# Exploring a minibinder's interface with a bacterial immunity protein

The starting design is a 78-residue helical minibinder. Its fifth helix lies across a largely aromatic face of immunity protein 8, from a polymorphic toxin system of Commensalibacter communis, while its third helix and the preceding loop meet a target loop alongside.

Target sequence: MFITGHNFTIEIYKNLLLSEQDDIEFYLHYKGKVYFGWAFTIKAIYSIMEKDKHTGESANGNFFWATDMIIVREMNEKILLETINHIINKEPELIDHMFSIIK

Starting binder: MNERQKEVIEKIKEVYKDPKVREFIDEDELKAVQQVTDADKLEELLEILKAVANIPLTSVQLRALKREFMITLPIALN

Folding the sequences together gives this model.
Amino acid sequence: MFITGHNFTIEIYKNLLLSEQDDIEFYLHYKGKVYFGWAFTIKAIYSIMEKDKHTGESANGNFFWATDMIIVREMNEKILLETINHIINKEPELIDHMFSIIK
Amino acid sequence: MNERQKEVIEKIKEVYKDPKVREFIDEDELKAVQQVTDADKLEELLEILKAVANIPLTSVQLRALKREFMITLPIALN
Repeated sequence: MFITGHNFTIEIYKNLLLSEQDDIEFYLHYKGKVYFGWAFTIKAIYSIMEKDKHTGESANGNFFWATDMIIVREMNEKILLETINHIINKEPELIDHMFSIIK
Repeated sequence: MNERQKEVIEKIKEVYKDPKVREFIDEDELKAVQQVTDADKLEELLEILKAVANIPLTSVQLRALKREFMITLPIALN
């Protein structure tokens, strides 16, 4: 699916309802480049850490780690658009630190 | 699609029968894999899925592999 901003596009390889997702991998198309990103909610991270606590992984669920990660208040199209738009317009230097360029 | 691509795709479909692999990627992501034309990239994706199926990976390791899978996938679709 595609979510179109003014000067960027968010691509998601899933045909899904975003509000039902705990986390989502996405591709950011911006200025002729493609970046990989991964959006999580607090609920999603908590659920993963609780699962890891029960399995003994991740120091008994005491830490969470992911690369190319942003944490969003809610999983929906509006918040994803607002988040990426903010980064591009207010924090453009952070793009290459927050997300991986894809070859 | 050449014979090497077909062979690798059939191996990917076979490994996708494993419940751990079905938890790792969904049907939409599997559809995207089947559109890959670069046979070398298809083999890279297959090796990731074989690791998911056969190695007892941790939560962090699975997320790292999913990133590698997702980064490899769009490059292969062009």

All structures here are modeled, and every statement about binding is a prediction from those models rather than a measurement. Each variant is built on the best design so far and compared with it.

## The fifth helix and the aromatic face

The first variant is Arg63Trp. The binder's arginine rests against the target's Trp38 and Phe64 and hydrogen-bonds to the backbone of its Trp65. Predicted binding is sharply reduced. Tryptophan touches the target's Trp38, Phe40 and Ala66, but the Phe64 contact and the backbone bond disappear, and several contacts shift elsewhere. A rigid ring probably cannot reproduce arginine's long reach and polar tip.

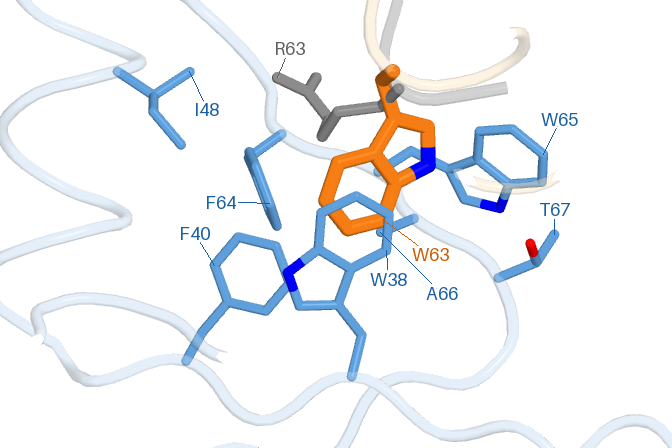
Arg63Trp near the target's Trp38, Phe64 and Trp65, with the old side chain gray, the new one orange and target residues blue. Only one of the repeated predictions is pictured each time, with dashes for its possible hydrogen bonds; the description keeps to bonds found in a majority of the models.

Next comes Thr58Ala/Arg67Ala/Ile75Arg. Thr58 grazes the target's Glu57, and Ile75 leans on its Ile102. Arg67 lies against the target's Phe36, hydrogen-bonds to its Thr67 and Ser100, and forms a salt bridge with its Asp68. Predicted affinity is far lower, and the model finds no reliable placement for the binder. Removing Arg67's polar network is a plausible cause, though the mutations cannot be judged separately.

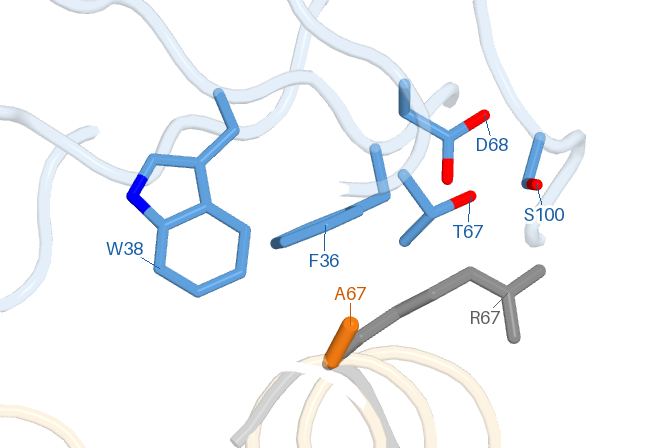
Arg67Ala with the target's Phe36, Thr67, Asp68 and Ser100.

Met70Leu replaces a methionine that spans the target's Glu25, Tyr27 and Phe36. It is predicted to impair binding severely. Leucine keeps a backbone hydrogen bond to that tyrosine but no longer packs against it, and the binder's Asp26 loses its salt bridge to the target's Lys14. The site may need methionine's flexible, unbranched chain.

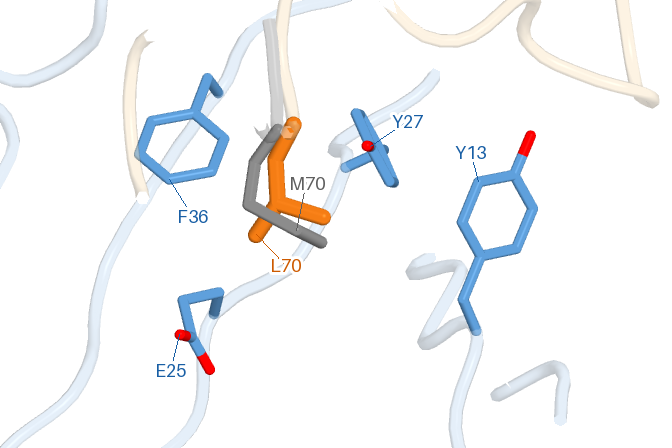
Met70Leu among the target's Glu25, Tyr27 and Phe36.

Leu57Tyr/Arg63Thr/Leu73Met changes a leucine that brushes the target's Glu57, the arginine beside its Trp38, and a leucine resting on its Tyr13. Predicted binding is greatly reduced, with no trustworthy arrangement of the complex. Threonine is probably too short to do the arginine's job, but either other mutation could contribute.

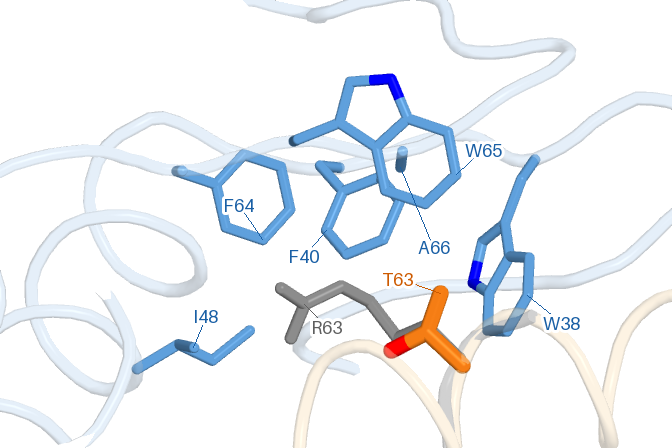
Arg63Thr beside the target's Trp38, Phe64 and Trp65.

Leu73Ser alters just the leucine on the target's Tyr13. Predicted affinity is much lower, and again the binder cannot be placed with confidence. A small polar side chain likely leaves the tyrosine without its hydrophobic cover.

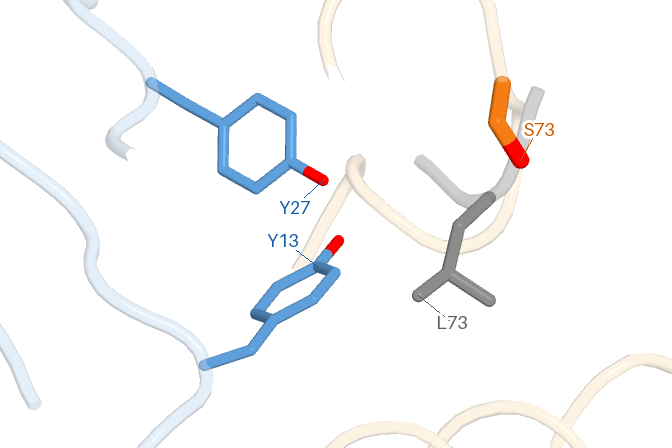
Leu73Ser, overlaid on the earlier design's pose, near the target's Tyr13 and Tyr27.

In Lys31Arg/Val60Ile/Arg67Lys, Lys31 has no lasting target contact, Val60 sits on the target's Phe63 and Trp65, and Arg67 holds the network around its Asp68. Predicted binding is improved, and all three mutations are carried forward. Arg31 stays clear of the target, and Ile60 meets the same rings with an extra carbon. Lys67 keeps the salt bridge and hydrogen bonds while adding packing against the target's Thr67. A snugger fit may explain the gain, but no single mutation can claim it.

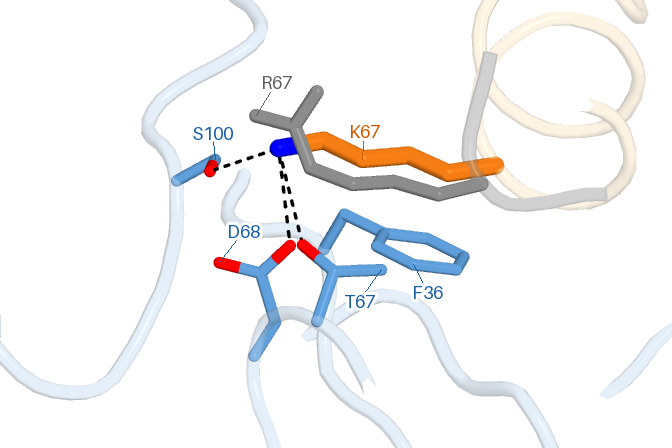
Arg67Lys with the target's Phe36, Thr67, Asp68 and Ser100.

Arg63Tyr returns to the arginine, which here touches the target's Trp38, Phe64 and Ala66 and bonds to its Trp65 backbone. The swap is predicted to impair binding heavily. Tyrosine keeps the Trp38 and Ala66 contacts but gives up the same ones tryptophan did. Aromatic surroundings, it seems, do not always call for another ring.

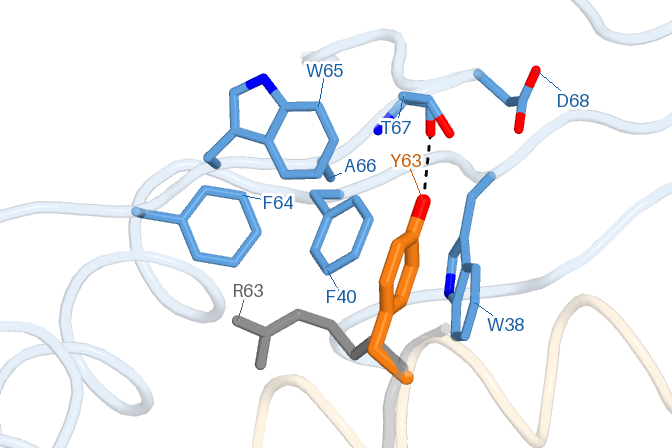
Arg63Tyr near the target's Trp38, Phe64, Trp65 and Ala66.

## The binder's C-terminal end and the Tyr13 region

Leu77Tyr changes a leucine that lies against the target's Phe2, Thr9 and His29. Predicted binding is essentially unchanged, so leucine stays. The tyrosine only skims the target's His29 and Lys103, suggesting that the earlier packing contributes little.

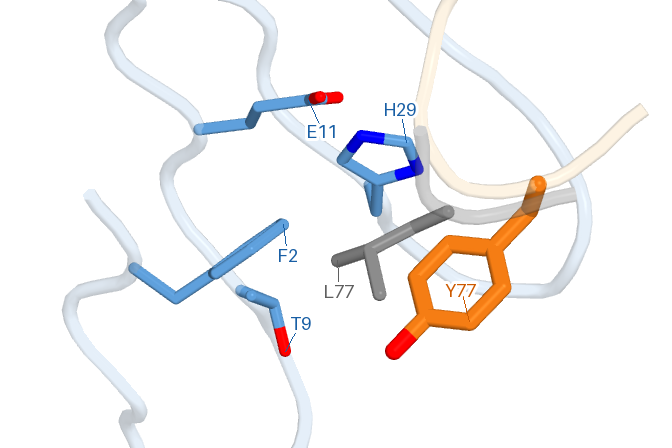
Leu77Tyr near the target's Phe2, Thr9 and His29.

On the third helix, Ala32Leu enlarges a residue that touches the target's Tyr13. Predicted affinity is lower. Leucine still meets the tyrosine, but the binder's Asp28 loses its hold on the target's Lys14 and Asn15. The added bulk may push this helix away from the loop.

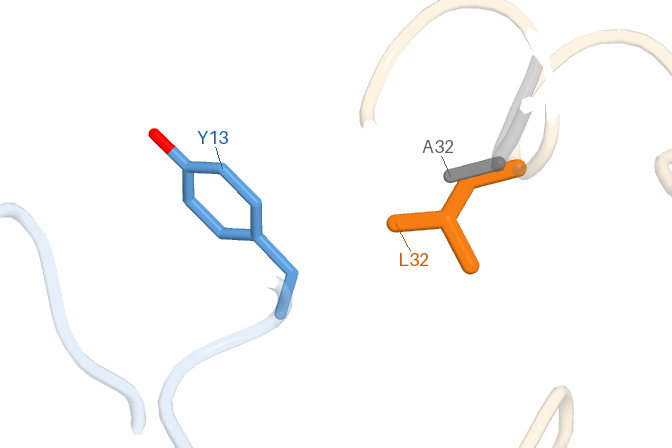
Ala32Leu beside the target's Tyr13.

Pro74Phe replaces a proline whose contact is a backbone hydrogen bond to the target's Tyr13. This mutation is predicted to improve binding, and it joins the best design so far. Phenylalanine gives up that bond and nestles among the target's Tyr27, His29, Val34 and Ile102, while the binder's Leu77 now rests on the target's Tyr13. The ring probably fills a hydrophobic patch that proline left open, and removing proline may also steady the helix.

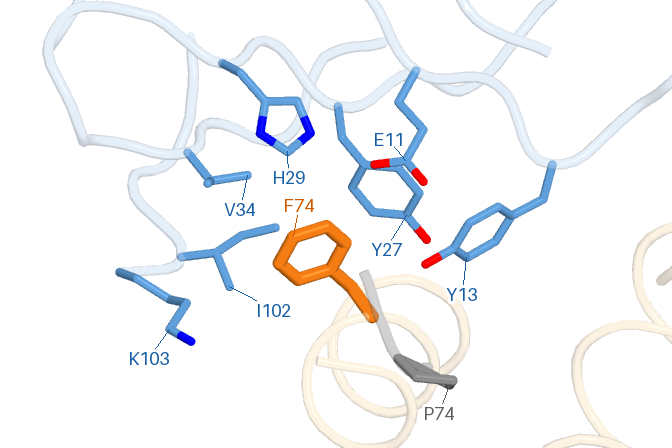
Pro74Phe among the target's Tyr27, His29, Val34 and Ile102.

## The Lys14 loop and the neighboring strands

Asp28Leu/Arg63His/Leu77Ile involves the arginine beside the target's Trp38, the leucine on its Tyr13, and an aspartate that touches its Lys14 and hydrogen-bonds to its Asn15 backbone. Predicted binding is reduced. Leu28 packs against the loop without that bond, and Ile77 stays on the tyrosine. His63 bonds to the target's Thr67 instead of its Trp65, while the binder's Lys67 loses contact with that threonine. The histidine may be competing with the lysine, though it is not tested alone.

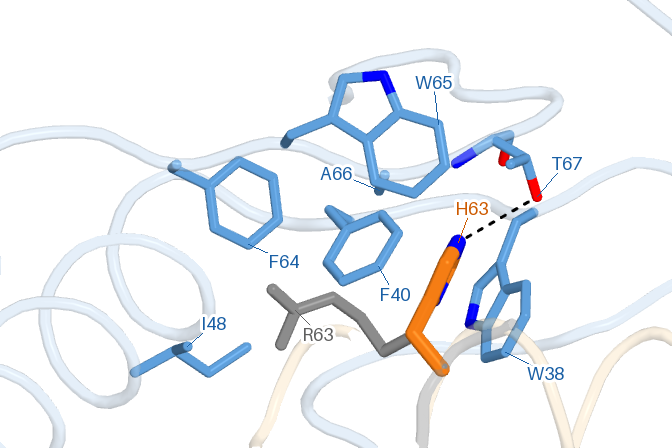
Arg63His with the target's Trp38, Trp65 and Thr67.

Asp28Glu/Glu29Asp/Ile60Val changes two acids that touch the target's Lys14, with Glu29 also near the like charge of its Glu25. It also restores valine against the target's Phe63 and Trp65. The combination is predicted to impair binding. Asp29 forms a salt bridge with the lysine, but Glu28 lacks the bond to the target's Asn15, and Val60 offers the same rings less surface. These losses may outweigh the new charge pair.

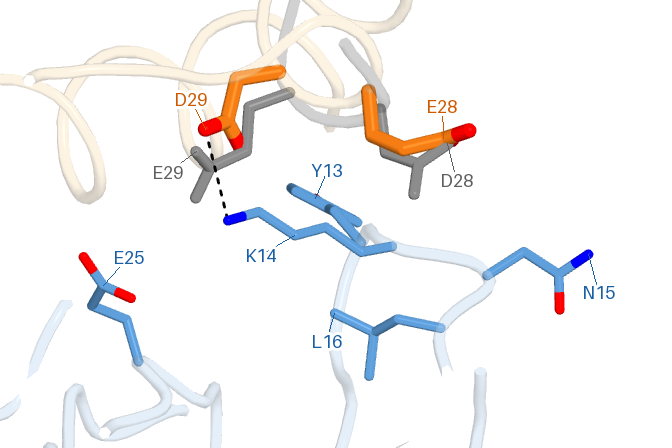
Asp28Glu/Glu29Asp near the target's Lys14, Asn15 and Glu25.

Phe74Ile replaces the ring seated among the target's Tyr27, His29, Val34 and Ile102. Predicted affinity is far lower. Isoleucine reaches the tyrosine and Ile102 but misses the histidine and valine, so the patch appears to need a broad side chain as well as a hydrophobic one.

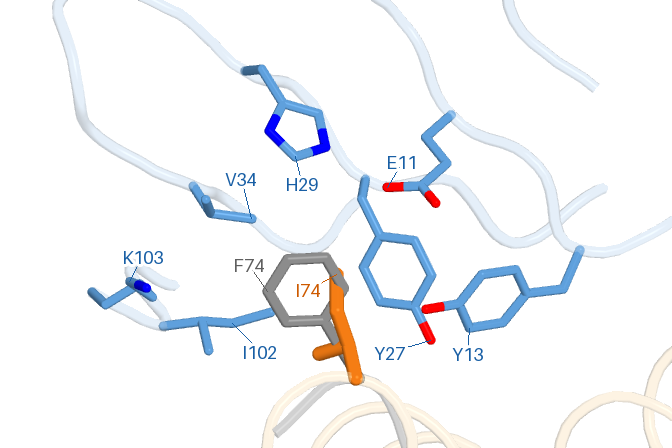
Phe74Ile among the target's Tyr27, His29, Val34 and Ile102.

Asp28Ser removes the charge from the residue facing the target's Lys14 and Asn15. Predicted binding holds about level, and aspartate is retained. Serine packs against both and preserves the backbone hydrogen bond, so charge seems optional here. The binder's Asp26 loses its salt bridge too, apparently at little cost.

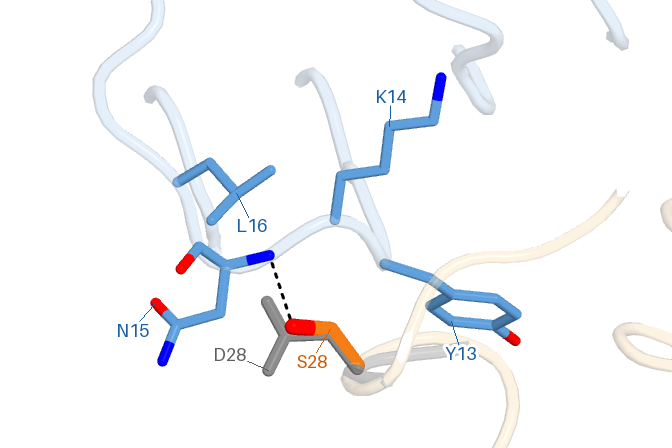
Asp28Ser beside the target's Lys14 and Asn15.

Pro19Glu/Phe24Gln/Asn78His changes two second-helix residues with no persistent target contact, plus the terminal asparagine, which grazes the target's Tyr13 and Lys103. Predicted affinity is about the same, and the mutations are not kept. His78 hydrogen-bonds to the target's Glu11, while the binder's Ile75 leaves the target's Ile102. A bond at an exposed chain end may be worth little.

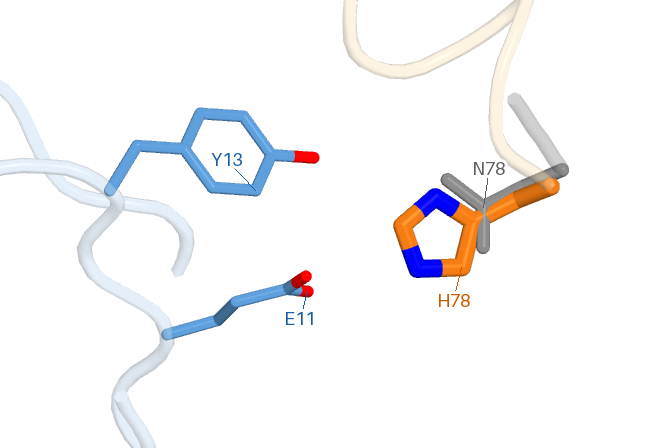
Asn78His near the target's Glu11 and Tyr13.

In Asp28Glu/Ala32Glu/Leu77Phe, the aspartate holds the target's Lys14 and Asn15, the alanine now just brushes its Tyr13, and the leucine rests on that same ring. Predicted binding is reduced. Glu28 keeps the backbone bond and also reaches the target's Leu16, while Glu32 and Phe77 both pack on the tyrosine. These contacts do not explain the decline, though enlarging position 32 was also unfavorable with leucine.

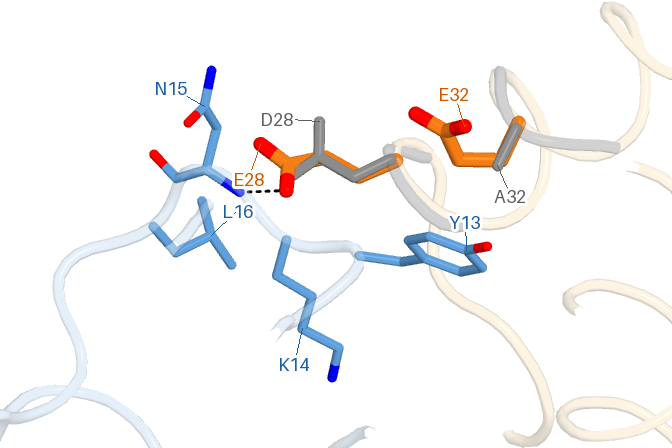
Asp28Glu/Ala32Glu near the target's Tyr13, Lys14, Asn15 and Leu16.

## The whole interface

The best design overall carries Lys31Arg/Val60Ile/Arg67Lys/Pro74Phe. Its predicted affinity is much higher than the starting design's, and its interface is modeled with confidence.

Final binder: MNERQKEVIEKIKEVYKDPKVREFIDEDELRAVQQVTDADKLEELLEILKAVANIPLTSIQLRALKKEFMITLFIALN

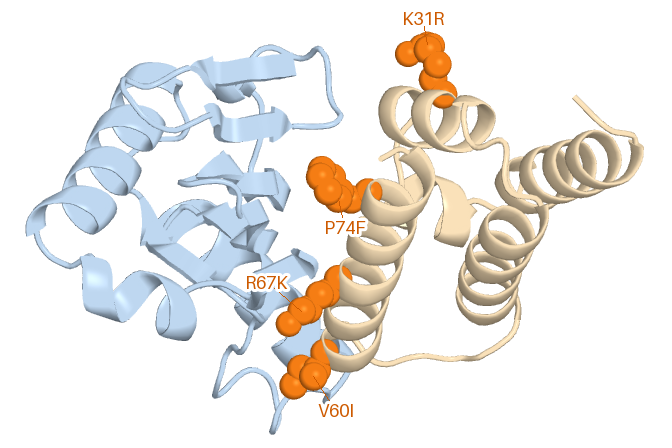
The final complex, with the target pale blue, the binder pale orange and the side chains that differ from the start as orange spheres.

The predictions favor a binder whose fifth helix carries the interface. Position 63 prefers arginine, reaching the target's Trp65 backbone, and position 67 suits a long, positive side chain beside its Asp68. Hydrophobic shape matters too: methionine at 70 across the target's Tyr27 and Phe36, leucine at 73 on its Tyr13, and phenylalanine at 74 reaching its His29 and Val34. Isoleucine at 60 fits the target's Phe63 and Trp65, although its own benefit was never isolated.

Along the target's Lys14 loop, the models favor a small residue at binder position 32 and a short hydrogen-bonding one at 28. They argue against rings at 63, leucine at 70, serine at 73, isoleucine at 74 and extra bulk at 32.